Biochemist: The target is a glutathione peroxidase from Pseudomonadota, with this sequence: MRLAMLALATPVLLAACSEATAGPKEDAPTPPAAQETGIAMSATEFTSIDGKPLNLTGLNAKAILVVNTASRCGYTPQYAGLQELYEANKADGLVIVGVPSNDFGGQEPGSEEDVKSFCEINYGVTFPLTKKYAVTGPDQHPFYKAAVTTLGEPAQPKWNFHKILVRADGTPIKAYPSSVKPGDKALAADIEAALGS

The starting design is a 76-residue minibinder: MSDEPVTDAEVDALIAQLRPLFDRALAETGGDYIEATYRVMAEIEARTDGESEEELRRVHTAMFPLIMEAQRRARQ

Predicted complex (target, then binder):
């Protein structure tokens, strides 16, 4: 018993033998210390117009409509239809994400604050907007490369107000050219199907 | 393809060409400038090759002030 005091601490042999020494955990999957902006953006990861993270998979959406936009375009009235589409479907899990871009005709020249003000004042836009991004060419946001890989060439924007329907998990489903109105019946049916209604 | 910016003179000339088309479409749609825009764009596409990015740039640049004028009037 007197010696057993020392032996009681020794069941430790069993505990010490239990590999409680977790294996080498220094195999962090990636070096998180590597700065991320210099590596690559994920295809679902944007920065909001307010400078906050905006991840398509983090929106609690059932379906997402991604629309590249411009404030000085002949299709600028589509903002009104997009807002109506959003209001009609947001309770069912639709999110619309506007991606302002200057790629087509230089038709988004203003600052992010100017874009936000234009959309709110003129069209009452309440769906999220990203920062300005390239949506075509070698510097296009990775989302558009991923969309083209999944859907083919129809997913590549050719003008302002091109639309891409996306699942909750960020998977592109279908693309719609700029001339397709937000009120288009086929678009509405595709959104309803994606929402599970 | 040429990425040359649209000149002010080219924009003004195109606005002058588009204005009567847009005014007619506004009258036909009862002042619905959104539908009027779609009608003008469809008519332009039917009359031209419609596929040139440069032509799209010119048309959309010229249409924007016409649309904003119509929107402003509709809100008054």

Where do they meet?

Structural biologist: The complexes are predicted, and every effect on binding is computed from them rather than measured. Binder helix 2 lies against the target's Tyr75, Pro77, Gln78 and Lys181. Binder helix 3 runs from the target's Trp159 and Gly105, across its Cys73–Gly74 loop, to its helix bearing Phe118, Asn122 and Tyr123. The starting design is our first baseline.

Biochemist: What does p.Ile34Met + p.Tyr38His + p.Ile67Met do to the binder?

Structural biologist: It comes out behind in the prediction, so the baseline stays. Originally, both isoleucines rest against target Pro77, while binder Tyr38 meets target Tyr75, Gln78 and Lys181. The variant cannot be placed reliably, so there are no new contacts to explain the loss.

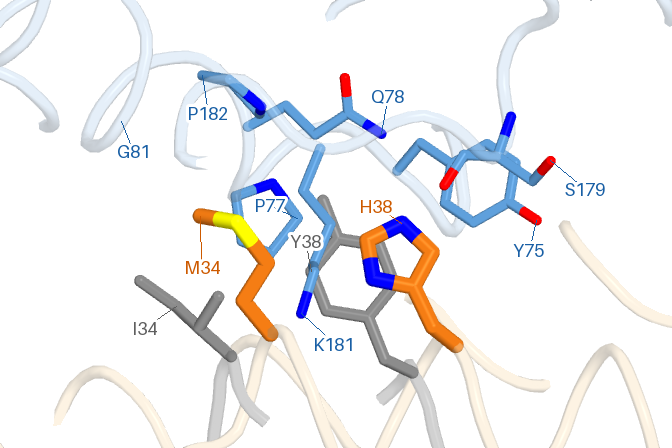
Mutations p.Tyr38His + p.Ile34Met near target Pro77, Gln78 and Lys181, with old side chains gray, new ones orange and target residues blue. Only one of the repeated predictions is pictured each time, with dashes for its possible hydrogen bonds; the description keeps to bonds found in a majority of the models.

Biochemist: What about p.Ala42Asp + p.Leu56Lys?

Structural biologist: Computed binding goes up sharply, and this becomes the baseline. Binder Ala42, on helix 2, has no consistent partner, whereas aspartate forms a salt bridge with target Lys181. On helix 3, lysine lies against target Trp159 as leucine did, which its long aliphatic stem allows. The new charge pair is a plausible cause, though the mutations are not separated.

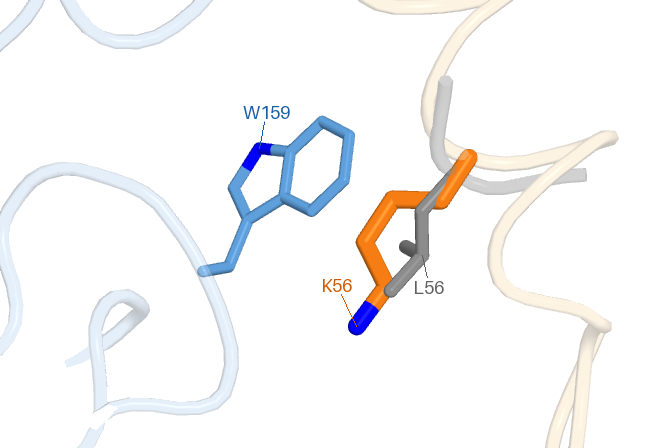
Mutation p.Leu56Lys beside target Trp159.

Biochemist: And p.Gln17Glu + p.Arg57Thr?

Structural biologist: Predicted affinity is higher, and both are carried forward. Binder position 17, on helix 1, has no lasting contact with the target in either form. At binder position 57, the short threonine meets target Gly105 just as arginine did. The contacts don't explain this gain.

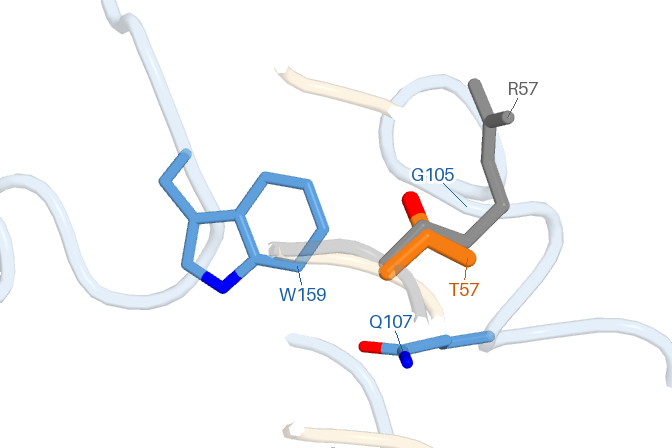
Mutation p.Arg57Thr with target Gly105, Gln107 and Trp159.

Biochemist: How does p.His60Asn + p.Ile67Leu fare?

Structural biologist: It falls far behind in the prediction. Binder His60 nestles among target Cys73, Gly74, Tyr75 and Trp159, hydrogen bonding to Trp159 and the Gly74 backbone. Asparagine bonds to the target backbone but gives up the Trp159 bond and the packing against Tyr75. Leucine keeps target Pro77 but loses Gly74. Both replacements may fit this loop less closely.

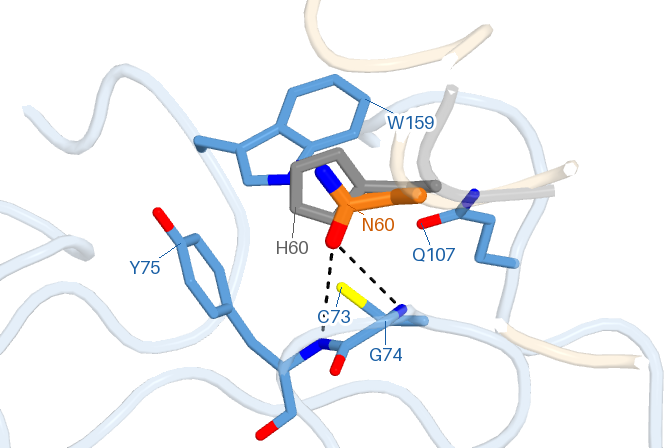
Mutation p.His60Asn among target Cys73, Gly74, Tyr75 and Trp159.

Biochemist: What happens with p.Phe64Trp + p.Ile67Leu?

Structural biologist: Computed binding goes down. Binder Phe64, on helix 3, sits against target Arg72 and Phe118. Tryptophan keeps Arg72 and bonds to the backbone of target Ser71, but leaves Phe118, while leucine again loses target Gly74. New hydrogen bonds, including those from binder Gln71, apparently don't make up for the lost packing.

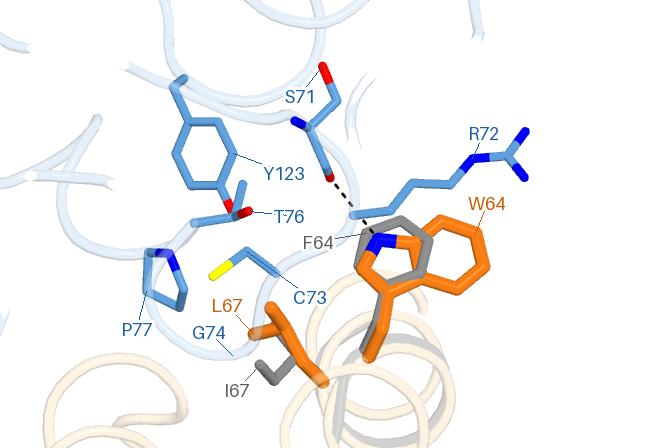
Mutations p.Phe64Trp + p.Ile67Leu near target Ser71, Arg72, Gly74 and Pro77.

Biochemist: And p.Thr37Gln + p.Tyr38Trp, on helix 2?

Structural biologist: Predicted affinity is lower. Both positions keep their target partners: Pro77 for residue 37, and Pro77, Gln78 and Lys181 for residue 38. Elsewhere, binder Met41 and Glu45 gain contacts, but binder Ile34 loses target Pro77 and binder Gln71 loses its packing against target Asn122. The bulkier pair may shift how the binder sits.

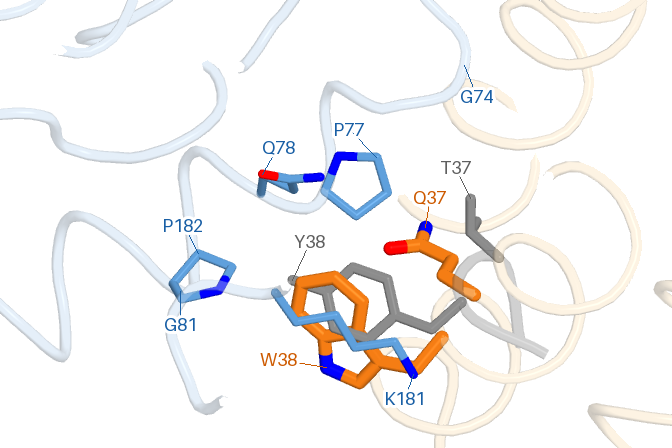
Mutations p.Tyr38Trp + p.Thr37Gln with target Pro77, Gln78 and Lys181.

Biochemist: What comes of p.Met63Tyr + p.Gln71Ser?

Structural biologist: A large drop in computed binding, with no dependable placement on the target. In the baseline, binder Met63 only grazes target Gly74, and binder Gln71 bonds to the backbone of target Asn122. Tyrosine might crowd the loop, or serine might fall short, but that is conjecture.

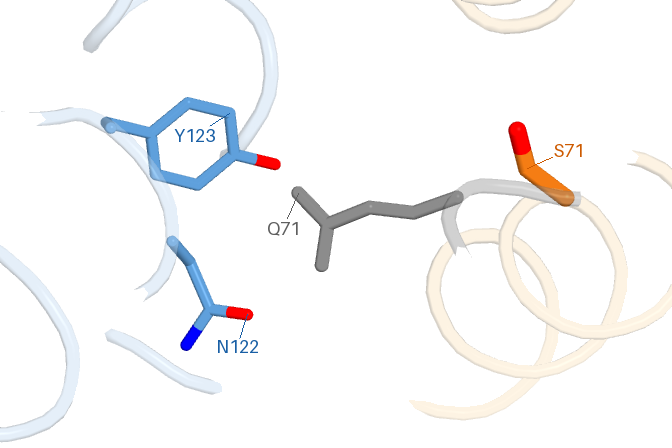
Mutation p.Gln71Ser, overlaid on the baseline's pose, near target Asn122 and Tyr123.

Biochemist: How about p.Glu4Gln + p.Ile34Trp + p.His60Val + p.Gln71Thr?

Structural biologist: That design comes out far behind in the prediction, and its pose is uncertain. Binder Glu4, in a loop, has no regular target partner, but the other mutations alter side chains facing target Pro77, Gly74 and Asn122. Valine cannot make histidine's side-chain hydrogen bonds, which may contribute.

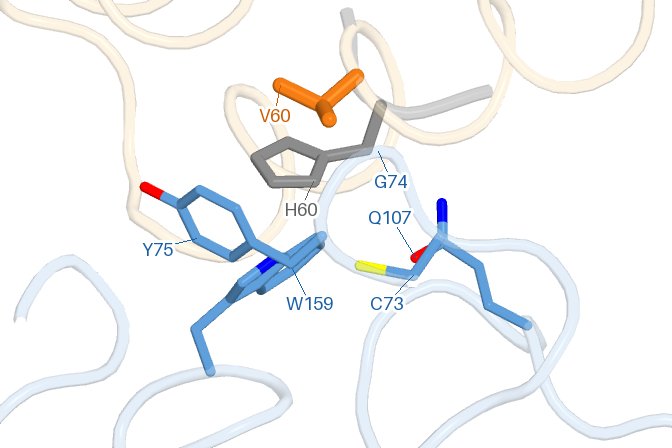
Mutation p.His60Val, overlaid on the baseline's pose, with target Gly74, Tyr75 and Trp159.

Biochemist: And p.Tyr38Leu + p.His60Asp + p.Gln71Asn?

Structural biologist: Predicted affinity is much lower, again without a trustworthy pose. The design removes the binder rings facing target Pro77 and Trp159 and shortens the side chain reaching target Asn122. Aspartate may also be costly to bury where histidine sat, but the effects cannot be told apart.

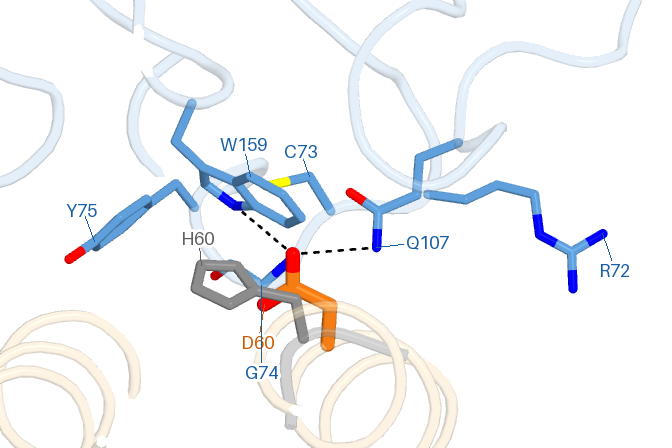
Mutation p.His60Asp near target Cys73, Gly74, Tyr75 and Trp159.

Biochemist: What does p.Tyr33Trp + p.Thr37Ser + p.Glu53Arg + p.Gln71Met give?

Structural biologist: It comes out ahead in the prediction, and all four join the baseline. Binder Tyr33 only brushes target Asn122 and Tyr123, whereas tryptophan settles against target Pro77 and Tyr123. Arginine keeps glutamate's contact with target Trp159 and adds Phe104. Serine still meets target Pro77, and methionine stays against target Asn122 without glutamine's hydrogen bond. Broader coverage of the target's aromatic rings may explain the gain.

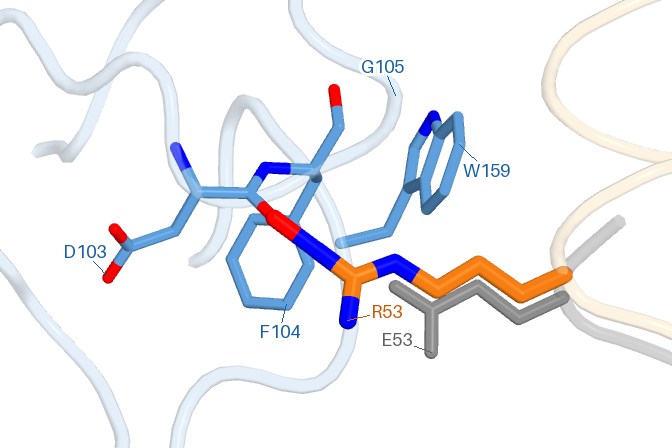
Mutation p.Glu53Arg with target Asp103, Phe104 and Trp159.

Biochemist: What about p.Lys56Leu + p.His60Glu?

Structural biologist: Computed binding goes down steeply. Leucine, like lysine, touches target Trp159. Glutamate preserves the hydrogen bond to that tryptophan but loses target Tyr75 and the bond to the Gly74 backbone, and binder Arg53 parts from target Phe104. A flexible carboxylate seems a poor substitute for the ring, though reverting position 56 may matter too.

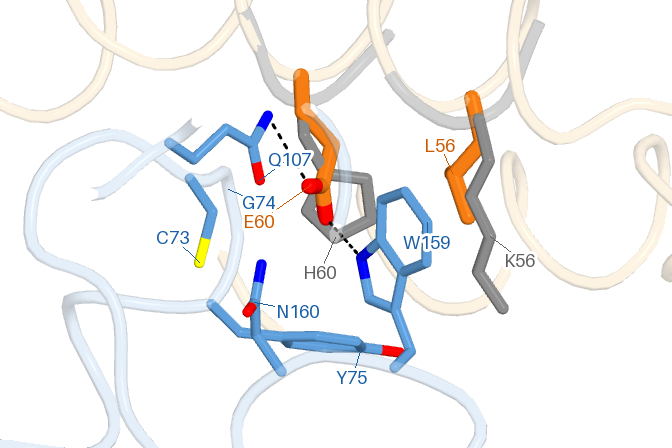
Mutations p.His60Glu + p.Lys56Leu beside target Gly74, Tyr75 and Trp159.

Biochemist: How does p.Ile67Met + p.Met71His compare?

Structural biologist: Its predicted affinity is far lower. Methionine retains isoleucine's contacts with target Gly74 and Pro77, and histidine stays against target Asn122, adding a bond to its backbone. However, binder Arg75 loses its own bond to that backbone, and binder Trp33 leaves target Pro77. Other contacts form, so these changes only partly explain so large a drop.

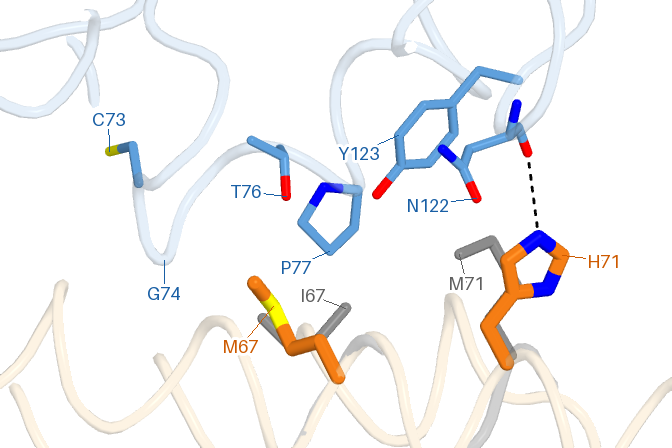
Mutations p.Ile67Met + p.Met71His near target Gly74, Pro77 and Asn122.

Biochemist: And p.His60Asn + p.Phe64Ala?

Structural biologist: The prediction puts it far behind. Asparagine gains a hydrogen bond to target Gln107 but again lacks histidine's Tyr75 packing and Trp159 bond. Alanine keeps target Arg72 without reaching Phe118, and binder Lys56 loses target Trp159. Removing both rings probably leaves the middle of the interface underfilled.

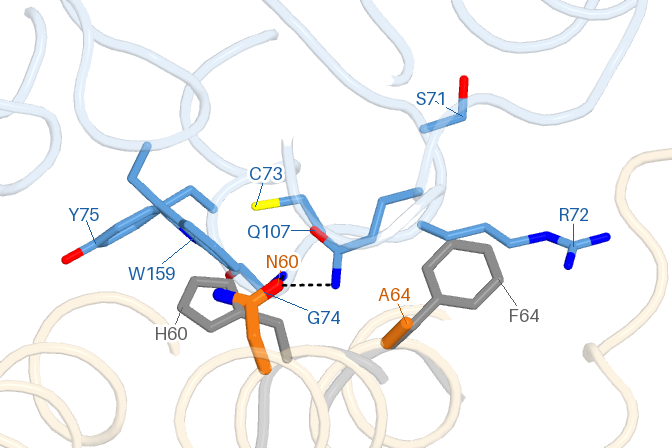
Mutations p.His60Asn + p.Phe64Ala with target Arg72, Gly74, Gln107 and Trp159.

Biochemist: What happens with p.Tyr38Ile + p.Thr61Glu?

Structural biologist: Computed binding goes down. In this baseline, binder Tyr38 spans target Pro77, Gln78 and Lys181 and bonds to the Pro77 backbone. Isoleucine reaches only Lys181. Binder position 61 skims target Gln107 either way, so losing tyrosine's reach and hydroxyl seems the likelier cause.

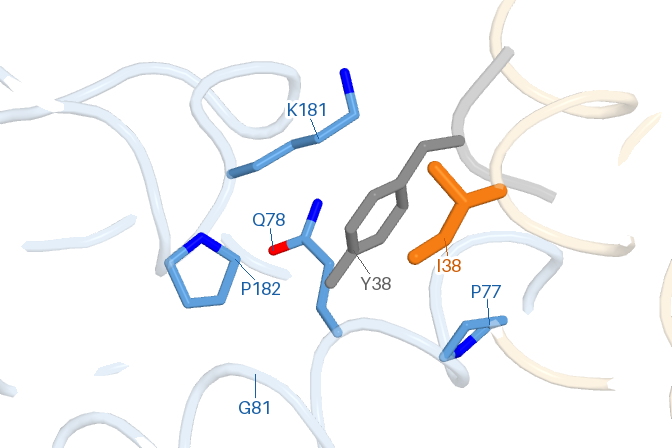
Mutation p.Tyr38Ile beside target Pro77, Gln78 and Lys181.

Biochemist: How about p.Glu45Asp + p.Ile67Thr + p.Met71Ile?

Structural biologist: This design has lower predicted affinity. Aspartate preserves glutamate's hydrogen bond from helix 2 to target Tyr75. Threonine holds target Pro77 but loses Gly74, and binder residue 71 switches from target Asn122 to Tyr123. A smaller, more polar residue at 67 may cover the glycine and proline less well.

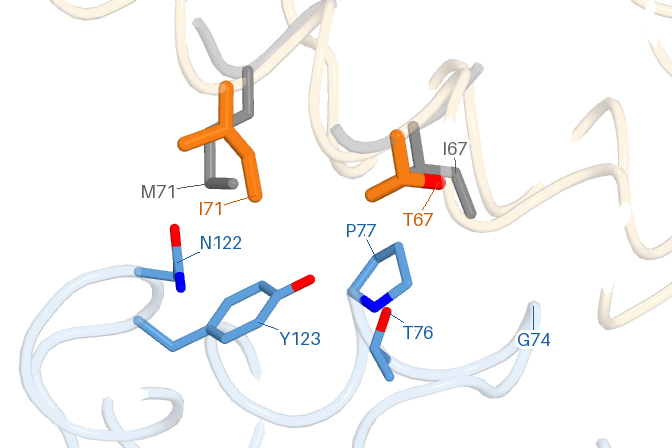
Mutations p.Ile67Thr + p.Met71Ile with target Gly74, Pro77, Asn122 and Tyr123.

Biochemist: And p.Ser37Thr + p.Tyr38Trp + p.Phe64Ile + p.Ile67Pro?

Structural biologist: It lands far behind in the prediction. Threonine keeps target Pro77, but tryptophan lacks tyrosine's bond to that residue's backbone, and isoleucine at 64 trades target Phe118 for Cys73. Proline loses target Gly74 and hardly reaches Pro77. Having no backbone amide hydrogen, it may also distort helix 3.

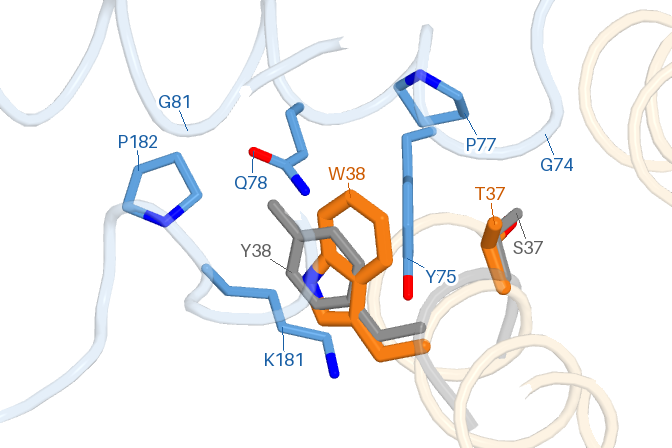
Mutations p.Tyr38Trp + p.Ser37Thr near target Pro77, Gln78 and Lys181.

Biochemist: What does p.Leu14Ala + p.Phe64Tyr + p.Pro65Lys do?

Structural biologist: Computed binding goes up, and all three are kept. Tyrosine retains phenylalanine's contacts with target Arg72 and Phe118 and adds Ser71 and Cys73. Binder positions 14 and 65 make no persistent target contact before or after. The wider packing may help, and so may removing a proline from helix 3.

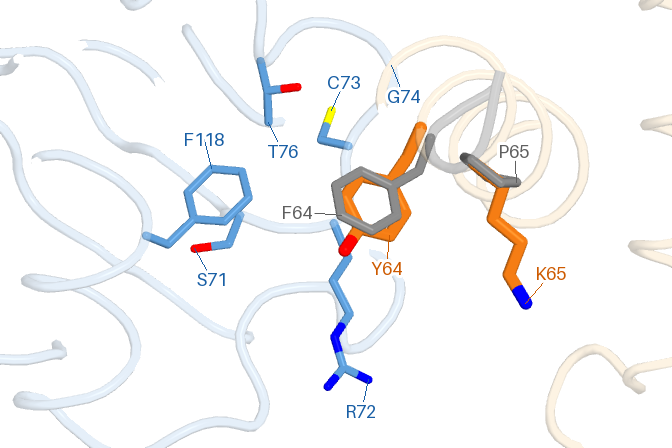
Mutations p.Phe64Tyr + p.Pro65Lys with target Ser71, Arg72, Cys73 and Phe118.

Biochemist: Which design is best overall?

Structural biologist: That one. Its interface is predicted with confidence, and its computed binding is far above the start's. It carries p.Leu14Ala + p.Gln17Glu + p.Tyr33Trp + p.Thr37Ser + p.Ala42Asp + p.Glu53Arg + p.Leu56Lys + p.Arg57Thr + p.Phe64Tyr + p.Pro65Lys + p.Gln71Met.

Its sequence is: MSDEPVTDAEVDAAIAELRPLFDRALAETGGDWIEASYRVMDEIEARTDGESREEKTRVHTAMYKLIMEAMRRARQ

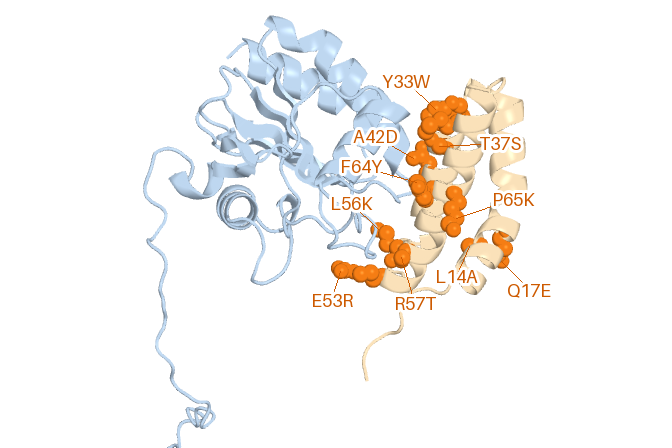
The final complex, with the target pale blue, the binder pale orange and side chains that differ from the start as orange spheres.

Biochemist: So what does this target want from a binder?

Structural biologist: The mutations always come in groups, so preferences at single positions are inferences. At the center, the predictions favor binder His60, whose ring fits against target Tyr75 while bonding to Trp159 and the Gly74 backbone. Further along helix 3, they favor tyrosine or phenylalanine at 64 to span target Arg72 and Phe118, and isoleucine at 67 to cover target Gly74 and Pro77.

On helix 2, they favor tyrosine at 38 across target Pro77 and Gln78, and aspartate at 42 to pair with target Lys181. At the edges, large or long side chains suit the target's rings: binder Trp33 and Met71 at target Tyr123, and binder Arg53 and Lys56 at target Trp159.

The predictions argue against replacing binder Tyr38, His60 or Ile67, since every design that does so comes out behind, even with similar side chains. They also disfavor residues at 64 that lose target Phe118. Above all, avoid giving up close packing around target Gly74 for an extra hydrogen bond.